Scientist: The target is DNA primase from Eubacteriales: MNIFQEVKERVTAKQVAERYGLKVERNGMACCPFHNDKHPSMKIDQNYYCFACGAKGDAVNYVAVLFGLSQFEAAKKIIEDFSLGIPIEQPKRKQNSGFKKIEKVPTKEERIQFVQKKIDGWARDAANVLLRYLRWMEFWKEFYKPETMEAEWHPLFAEALQNESKISYLVDLLMFGTGEEILNFSGMEGRR

The starting minibinder is: NSSPPPAARSGEGGMLYYIARILIRPVREHKDIDMPEQRAAFREMLRFFISQAEGKEGFEELLRELRELLRALQEMAAADAQ

Modelled complex:
């Protein structure tokens, strides 16, 4: 059993978060420390999951993201701070030479990776909203279908016909597009 | 009609703004959304975009519009229950 498994079995994400200053409400909700959260939007117990930004993981991951540490250094910090007594075995690599100061400012590459991870979480949530909208559009096309195409159209039948392809494209972009493709999207706004 | 704020013209903010403007159109233009389930779905979508736009610079006008529409749909739900 590796140290990550041993730490995961002995501490919860909630215990770790509370140790490092997170206020967790009775219902298991907290303000997410990984985005500018004004209302409790993160559920935390054995693991954490933020409904607003999609940040998620176990206790080790929480510390790794919070302190900008590798998974190994985060596990080591938890073992030391909670006095777990777990032996820290060296990885096959020369990890033992890595007793470096913890940098407070992420590198440029780490910032780019962090931004891409945030975009992925946001994109998934937005795509789910649009998929619900697409399901309503399919319903509208059937439910409000006119007797003939020359008859007066219900506004929602027209909405579905006019915009379904656009929404479907956005879903594909959000689900399968690269972070660069999503960030470079300029948007098309029509006049009323 | 107005350009989005500069911070919202590209990237995540630009995409969020564009999607929100598309999604509020049925509510604003077709206020006779007939089914309670449709109104509930739109309330959920509005709450999502409010949560995503809250605290973001340049989204104040969009937030005001989203909140006005949500309030209107909530009032319809209250009327339906009576």

All structures and binding outcomes here are computed predictions, not measurements.

If Tyr18Phe goes into the binder's first helix, is the predicted complex more or less stable?

Colleague: The start has no reliable pose, so Tyr18's partners are unknown. The predicted complex is less stable, and the start remains the incumbent. Phenylalanine lacks tyrosine's hydroxyl, but this variant cannot be placed either, so no contact explains the loss.

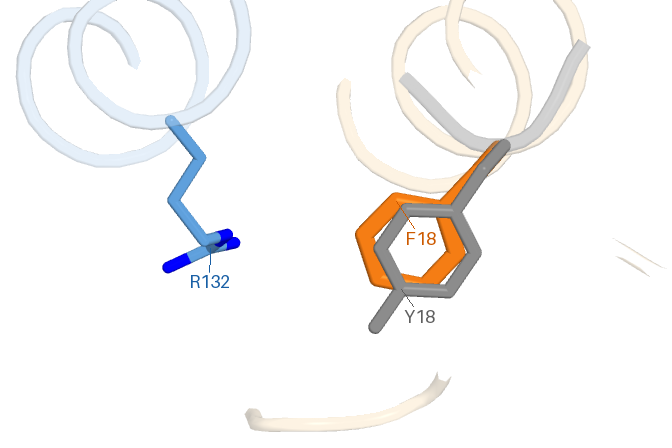
Tyr18Phe is shown with target Arg132, with the old side chain gray, the new one orange and target residues blue. Only one of the repeated predictions is pictured each time, with dashes for its possible hydrogen bonds; only those that persist from model to model count as bonds in the text.

Scientist: Does Gln38Glu+Phe48Tyr, in the second helix, bind less or more avidly than the incumbent?

Colleague: Neither original residue has contacts we can trust. The variant is predicted to bind less avidly and is dropped. Its placement stays uncertain, and the added charge cannot be judged separately from the added hydroxyl.

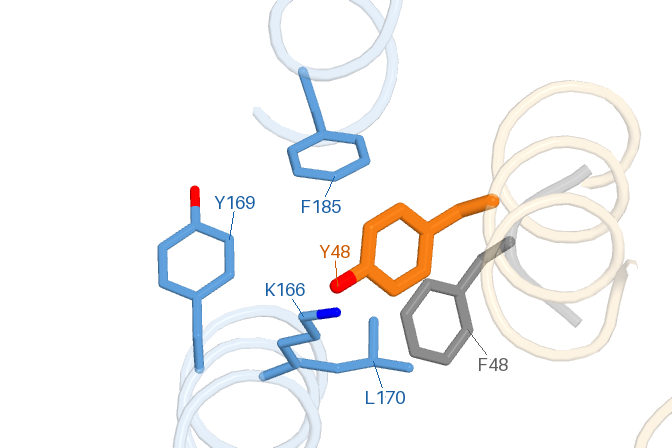
Phe48Tyr is shown with target Lys166, Tyr169, Leu170 and Phe185.

Scientist: Say Leu23Ile goes into the first helix, where the leucine's partners are also unknown. Gain, loss or no real change?

Colleague: A predicted gain, making this the incumbent. The binder now takes a defined pose, with Ile23 against target Leu130 and Tyr133. Isoleucine is the same size as leucine but branches nearer the backbone, a shape that may fit this hydrophobic patch better.

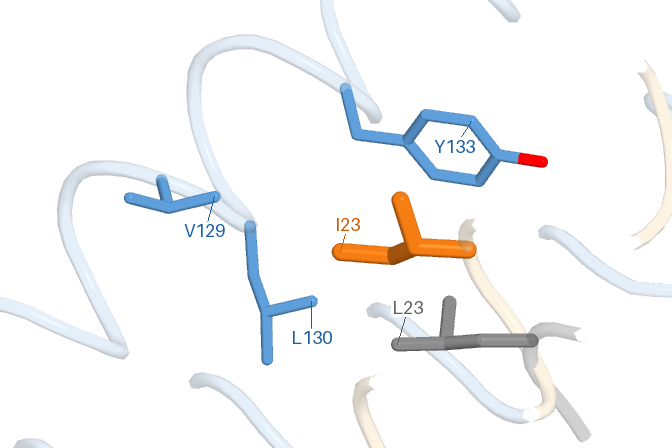
Leu23Ile is shown with target Val129, Leu130 and Tyr133.

Scientist: Gln52, in the binder's second helix, lies against target Trp122 and hydrogen-bonds to it. Is binding preserved, improved or reduced following Gln52His?

Colleague: Predicted binding is roughly preserved, and the incumbent keeps Gln52. Histidine touches Trp122 without the hydrogen bond. Binder Tyr18 and Met45 pick up target Gly187 and Arg132, respectively, while binder Met15 leaves target Leu174 and Ile182. A flat, polar ring may be a fair substitute for the amide.

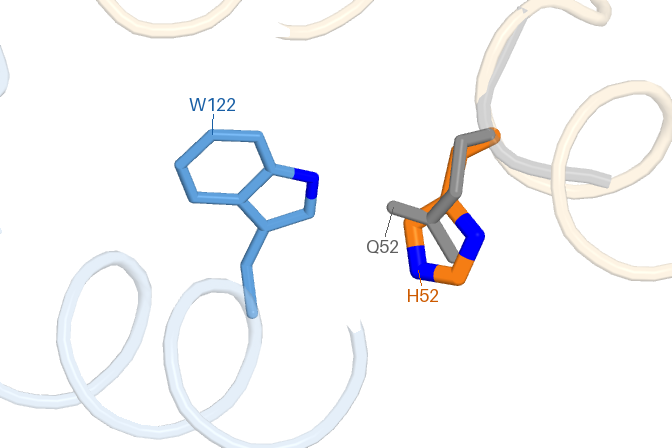
Gln52His is shown with target Trp122.

Scientist: His30, in the binder's first helix, touches target Pro155. His30Phe would impair recognition of the target. True?

Colleague: True, predicted recognition is badly impaired, and His30 stays. The variant has no dependable pose. Phenylalanine keeps a ring but lacks histidine's nitrogens, which suggests that this position needs polarity as well as packing.

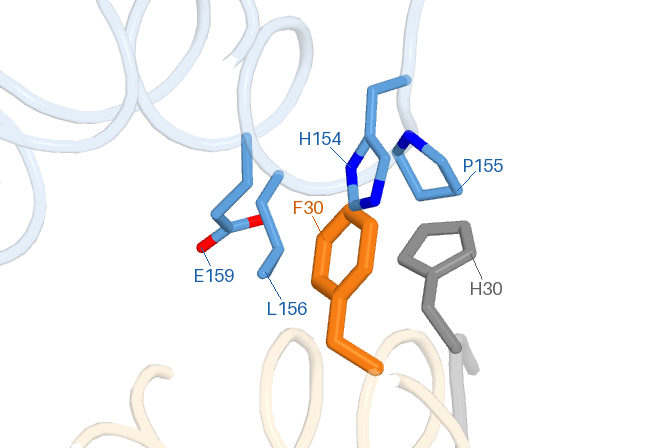
His30Phe is shown with target His154, Pro155, Leu156 and Glu159.

Scientist: Binder Gln38 now rests against target Trp136. In what direction, if any, does Gln38Trp move binding?

Colleague: Sharply downward in the prediction, so the incumbent stands. The binder no longer settles convincingly on the target. A bulky indole may be hard to accommodate beside Trp136, or the glutamine's polar amide may be missed.

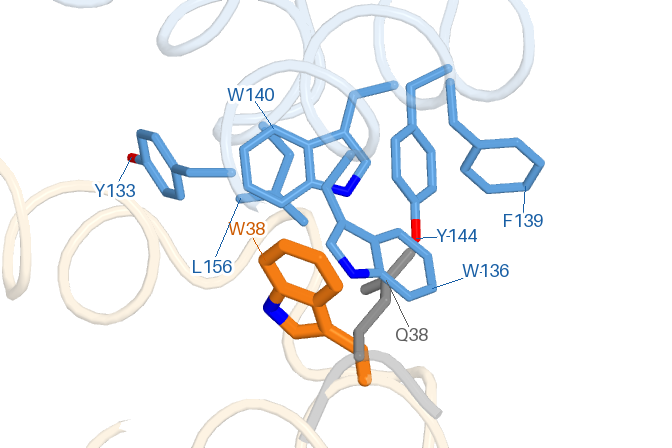
Gln38Trp is shown with target Tyr133, Trp136, Phe139 and Trp140.

Scientist: If Gln38Met replaces that same glutamine against target Trp136, is the complex more or less stable?

Colleague: Much less stable, as modelled, and again without a trustworthy pose. Methionine is flexible and close to glutamine in size, so bulk alone is an unlikely explanation. A need for the neutral amide would fit both results, as well as the earlier pair containing glutamate. Gln38 stays.

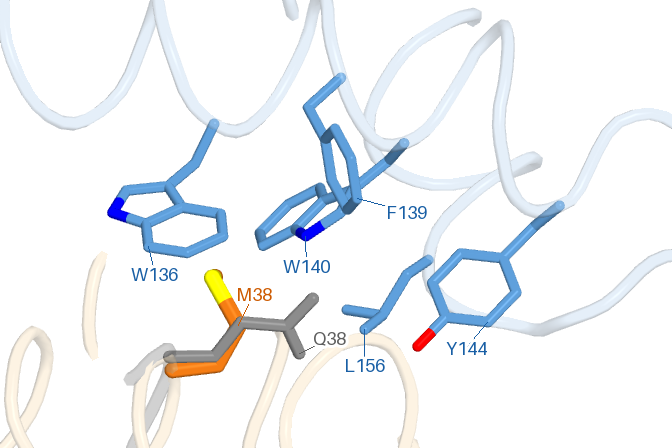
Gln38Met is shown with target Trp136, Phe139 and Trp140.

Scientist: Lys56 sits in a binder loop and makes no lasting contact with the target. Does Lys56Trp bind less or more avidly than the incumbent?

Colleague: About equally avidly, by prediction, so it is not carried forward. Tryptophan finds no consistent partner either. A large hydrophobic side chain probably offers little without a surface to bury it against.

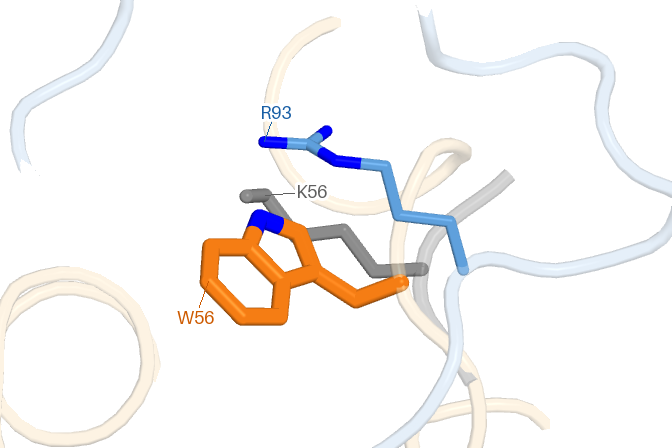
Lys56Trp is shown with target Arg93.

Scientist: Glu12, early in the binder's first helix, touches target Trp122. Say we make Glu12Leu. Gain, loss or no real change?

Colleague: A gain in predicted binding, and it joins Leu23Ile in the incumbent. Leu12 still meets Trp122, and binder Tyr18 gains contact with target Gly187. Leucine probably suits the aromatic surface because it can cover it without the cost of stripping water from a charge.

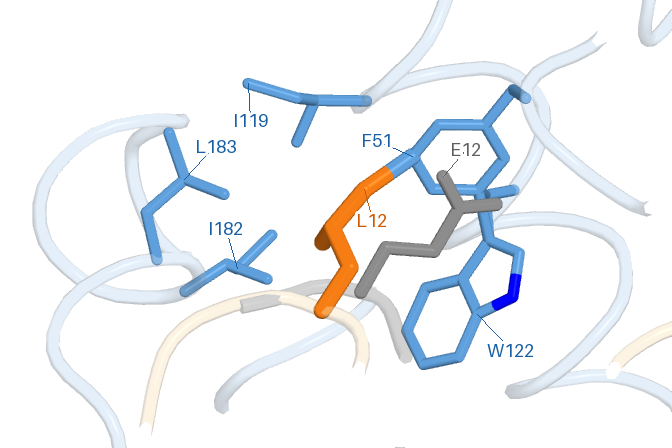
Glu12Leu is shown with target Ile119, Trp122, Ile182 and Leu183.

Scientist: Back at binder Gln52, with its packing and hydrogen bond to target Trp122, is binding preserved, improved or reduced following Gln52Ile?

Colleague: Greatly reduced in the prediction, and the pose becomes uncertain, so Gln52 stays. Histidine gives up the hydrogen bond with little effect, so that bond alone seems insufficient to explain this. Isoleucine's branched, wholly nonpolar side chain may fit poorly where a flat polar group is accepted.

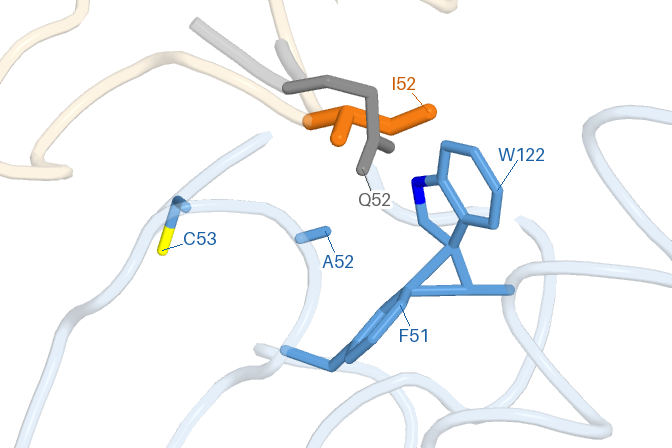
Gln52Ile is shown with target Phe51, Ala52, Cys53 and Trp122.

Scientist: Arg25, in the binder's first helix, lies along target Glu159, forms a salt bridge with it and hydrogen-bonds to target Gln162. Arg25Ala would impair recognition. True?

Colleague: True, and the predicted loss is large, so Arg25 is retained. The variant cannot be placed with confidence. Alanine has neither the reach nor the charge for those interactions, which probably help position the helix.

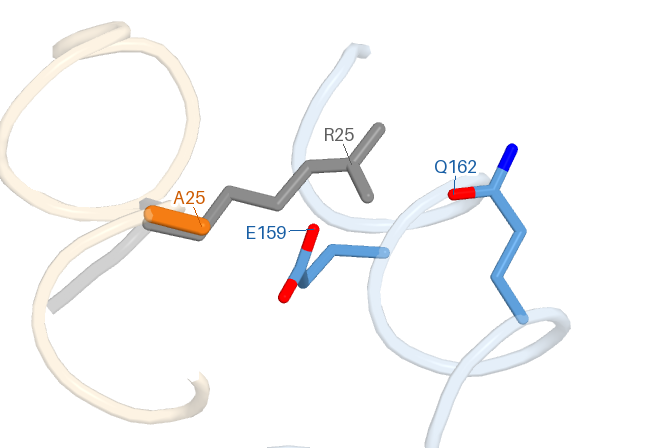
Arg25Ala is shown with target Glu159 and Gln162.

Scientist: Glu37, in the binder's second helix, leans on target Trp136. Which way, if any, does Glu37Arg move binding?

Colleague: Far downward, as computed, and the incumbent is unchanged. No reliable pose remains to show why. Reversing the charge might be unfavorable near target Arg132, one helical turn from Trp136, but that is conjecture.

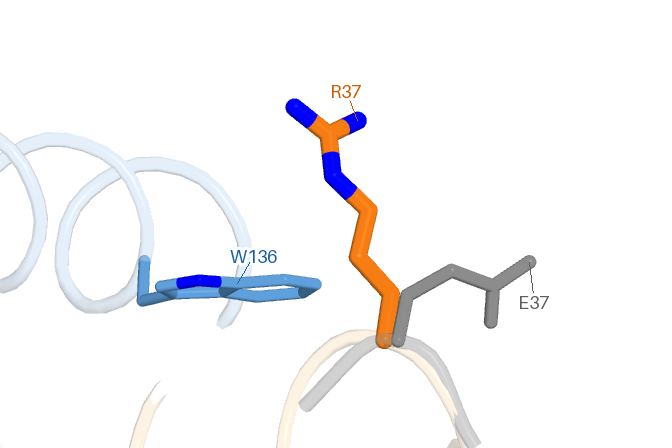
Glu37Arg is shown with target Trp136.

Scientist: Pro26 lies within the binder's first helix, touching target Glu159. With Pro26Val, is the complex more or less stable?

Colleague: More stable in the prediction, and this becomes the incumbent. Val26 meets target Tyr133. Binder Leu16 gains target Trp122, and binder His30 and Ile33 both reach target Leu156. Packing is lost between binder Ile22, Arg25 and Phe42 and target Asn163, Glu159 and Tyr133, respectively. Valine supplies the backbone hydrogen-bond donor that proline lacks, so a more regular helix may contribute alongside the hydrophobic contact.

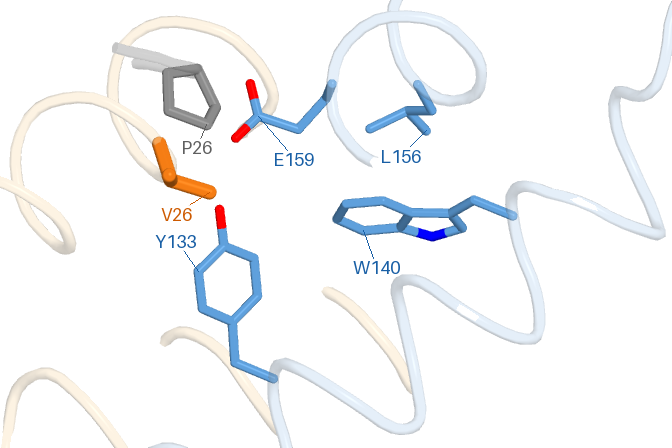
Pro26Val is shown with target Tyr133, Trp140, Leu156 and Glu159.

Scientist: Met15, in the binder's first helix, nestles among target Trp122, Leu173, Leu174 and Phe185. Does Met15Phe bind less or more avidly?

Colleague: Far less avidly, by prediction, so Met15 stays. Phenylalanine keeps those partners and adds target Leu170 and Ile182, but the binder shifts. Its Tyr18 loses target Gly187, and its His30 loses both packing and a hydrogen bond with target Glu159. The rigid ring probably makes room for itself at the expense of the wider interface.

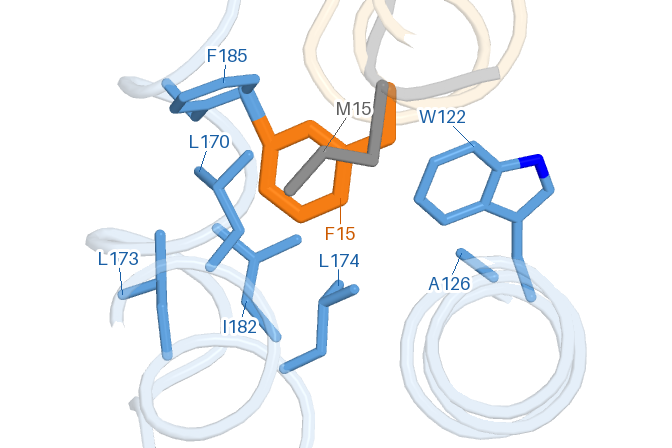
Met15Phe is shown with target Trp122, Leu170, Leu173, Leu174, Ile182 and Phe185.

Scientist: Binder Leu12 now contacts target Ile119, Trp122 and Leu183. Say we introduce Leu12Arg. Gain, loss or no real change?

Colleague: A large predicted loss, and Leu12 stays. Arginine keeps Trp122 and forms a salt bridge with target Asp120, but gives up Ile119 and Leu183. The binder moves, separating its Met15 and Leu16 from Trp122 and its Tyr18 from target Gly187. Leucine outranks side chains of either charge here, suggesting that hydrophobic fit matters more than an ion pair.

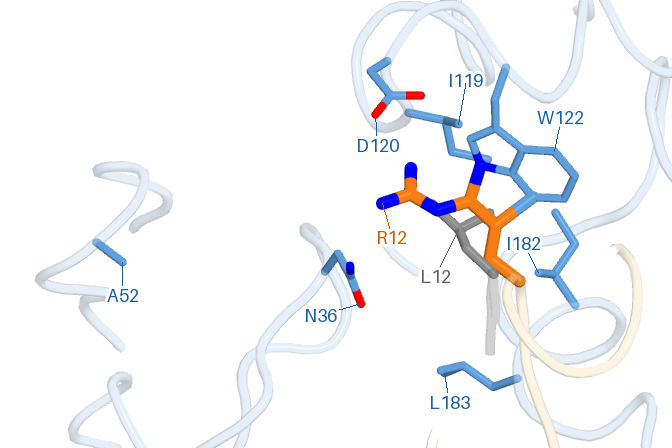
Leu12Arg is shown with target Ile119, Asp120, Trp122 and Leu183.

Scientist: Binder Pro6, in a loop, has no regular target partner, while Ala41, in the second helix, touches target Trp136. Is binding preserved, improved or reduced following Pro6Glu+Ala41Asp?

Colleague: Predicted binding improves, and both enter the incumbent. Glu6 remains unpartnered, whereas Asp41 rests against target Arg132, forms a salt bridge with it and hydrogen-bonds to Trp136. Among other changes, binder Ile33 and Phe42 gain packing with target Trp140 as binder Gln38 loses it, and binder Glu44 loses its bridge to Arg132. Asp41 offers a plausible explanation, but neither substitution is tested alone, so the credit belongs to the pair.

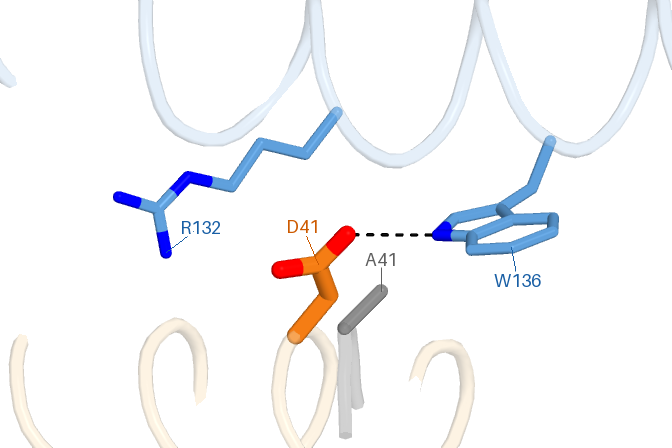
Ala41Asp is shown with target Arg132 and Trp136.

Scientist: Asp34, in the loop between the binder's first two helices, has no persistent target contact. Asp34Leu would impair recognition. True?

Colleague: Not true; predicted recognition improves, and the substitution is kept. Leu34 lies against target Trp140 and Leu156. Among other adjustments, binder Ile33 trades Trp140 for target Pro155, and binder Gln38 regains its packing with Trp140. Leucine probably extends the interface over a nonpolar patch that offers aspartate little.

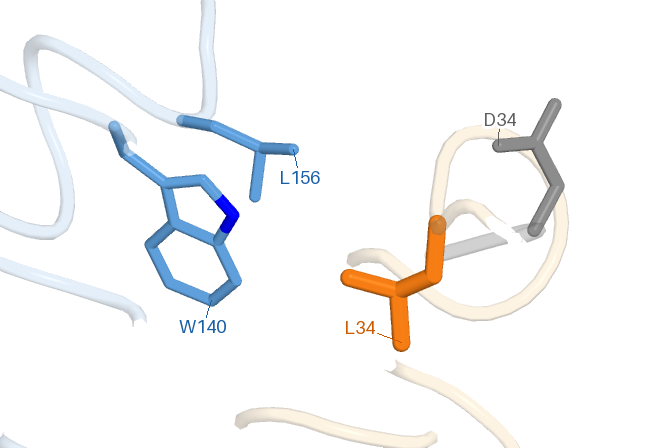
Asp34Leu is shown with target Trp140 and Leu156.

Scientist: Which design ranks best overall?

Colleague: The one carrying Pro6Glu+Glu12Leu+Leu23Ile+Pro26Val+Asp34Leu+Ala41Asp, which ranks far above the start and has a confidently predicted interface: NSSPPEAARSGLGGMLYYIARIIIRVVREHKDILMPEQRADFREMLRFFISQAEGKEGFEELLRELRELLRALQEMAAADAQ

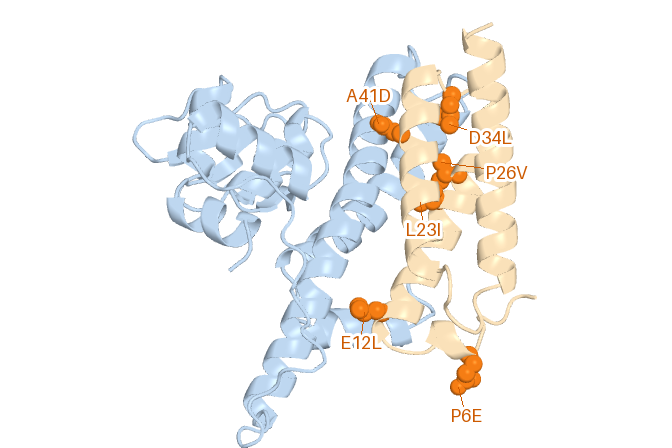
The final complex is shown with the target pale blue, the binder pale orange and side chains that differ from the start as orange spheres.

Scientist: What does this target want from a binder?

Colleague: The predictions favor two helices and their connecting loop covering a largely hydrophobic, helical surface. Aliphatic side chains suit several key spots: binder Leu12 and a flexible Met15 at target Trp122, binder Ile23 and Val26 at target Tyr133, and binder Leu34 at target Trp140 and Leu156. Binder Phe42, Met45, Phe48 and Phe49 add packing around target Val129 and Tyr133, though none is varied alone.

They also favor specific polar partners. Binder Arg25 and His30 engage target Glu159, while the amides of binder Gln38 and Gln52 hydrogen-bond to target Trp140 and Trp122, respectively, with histidine tolerated at 52. Acidic binder Glu37 and Asp41 meet target Trp136, and Asp41 also pairs with target Arg132, though its evidence comes from a double substitution.

Within the binder, the predictions argue against charge at 12, a bulky ring at 15, proline at 26, a positive charge at 37, and nonpolar replacements at 25, 30, 38 or 52. They favor extra local contacts only when the rest of the binder stays well seated.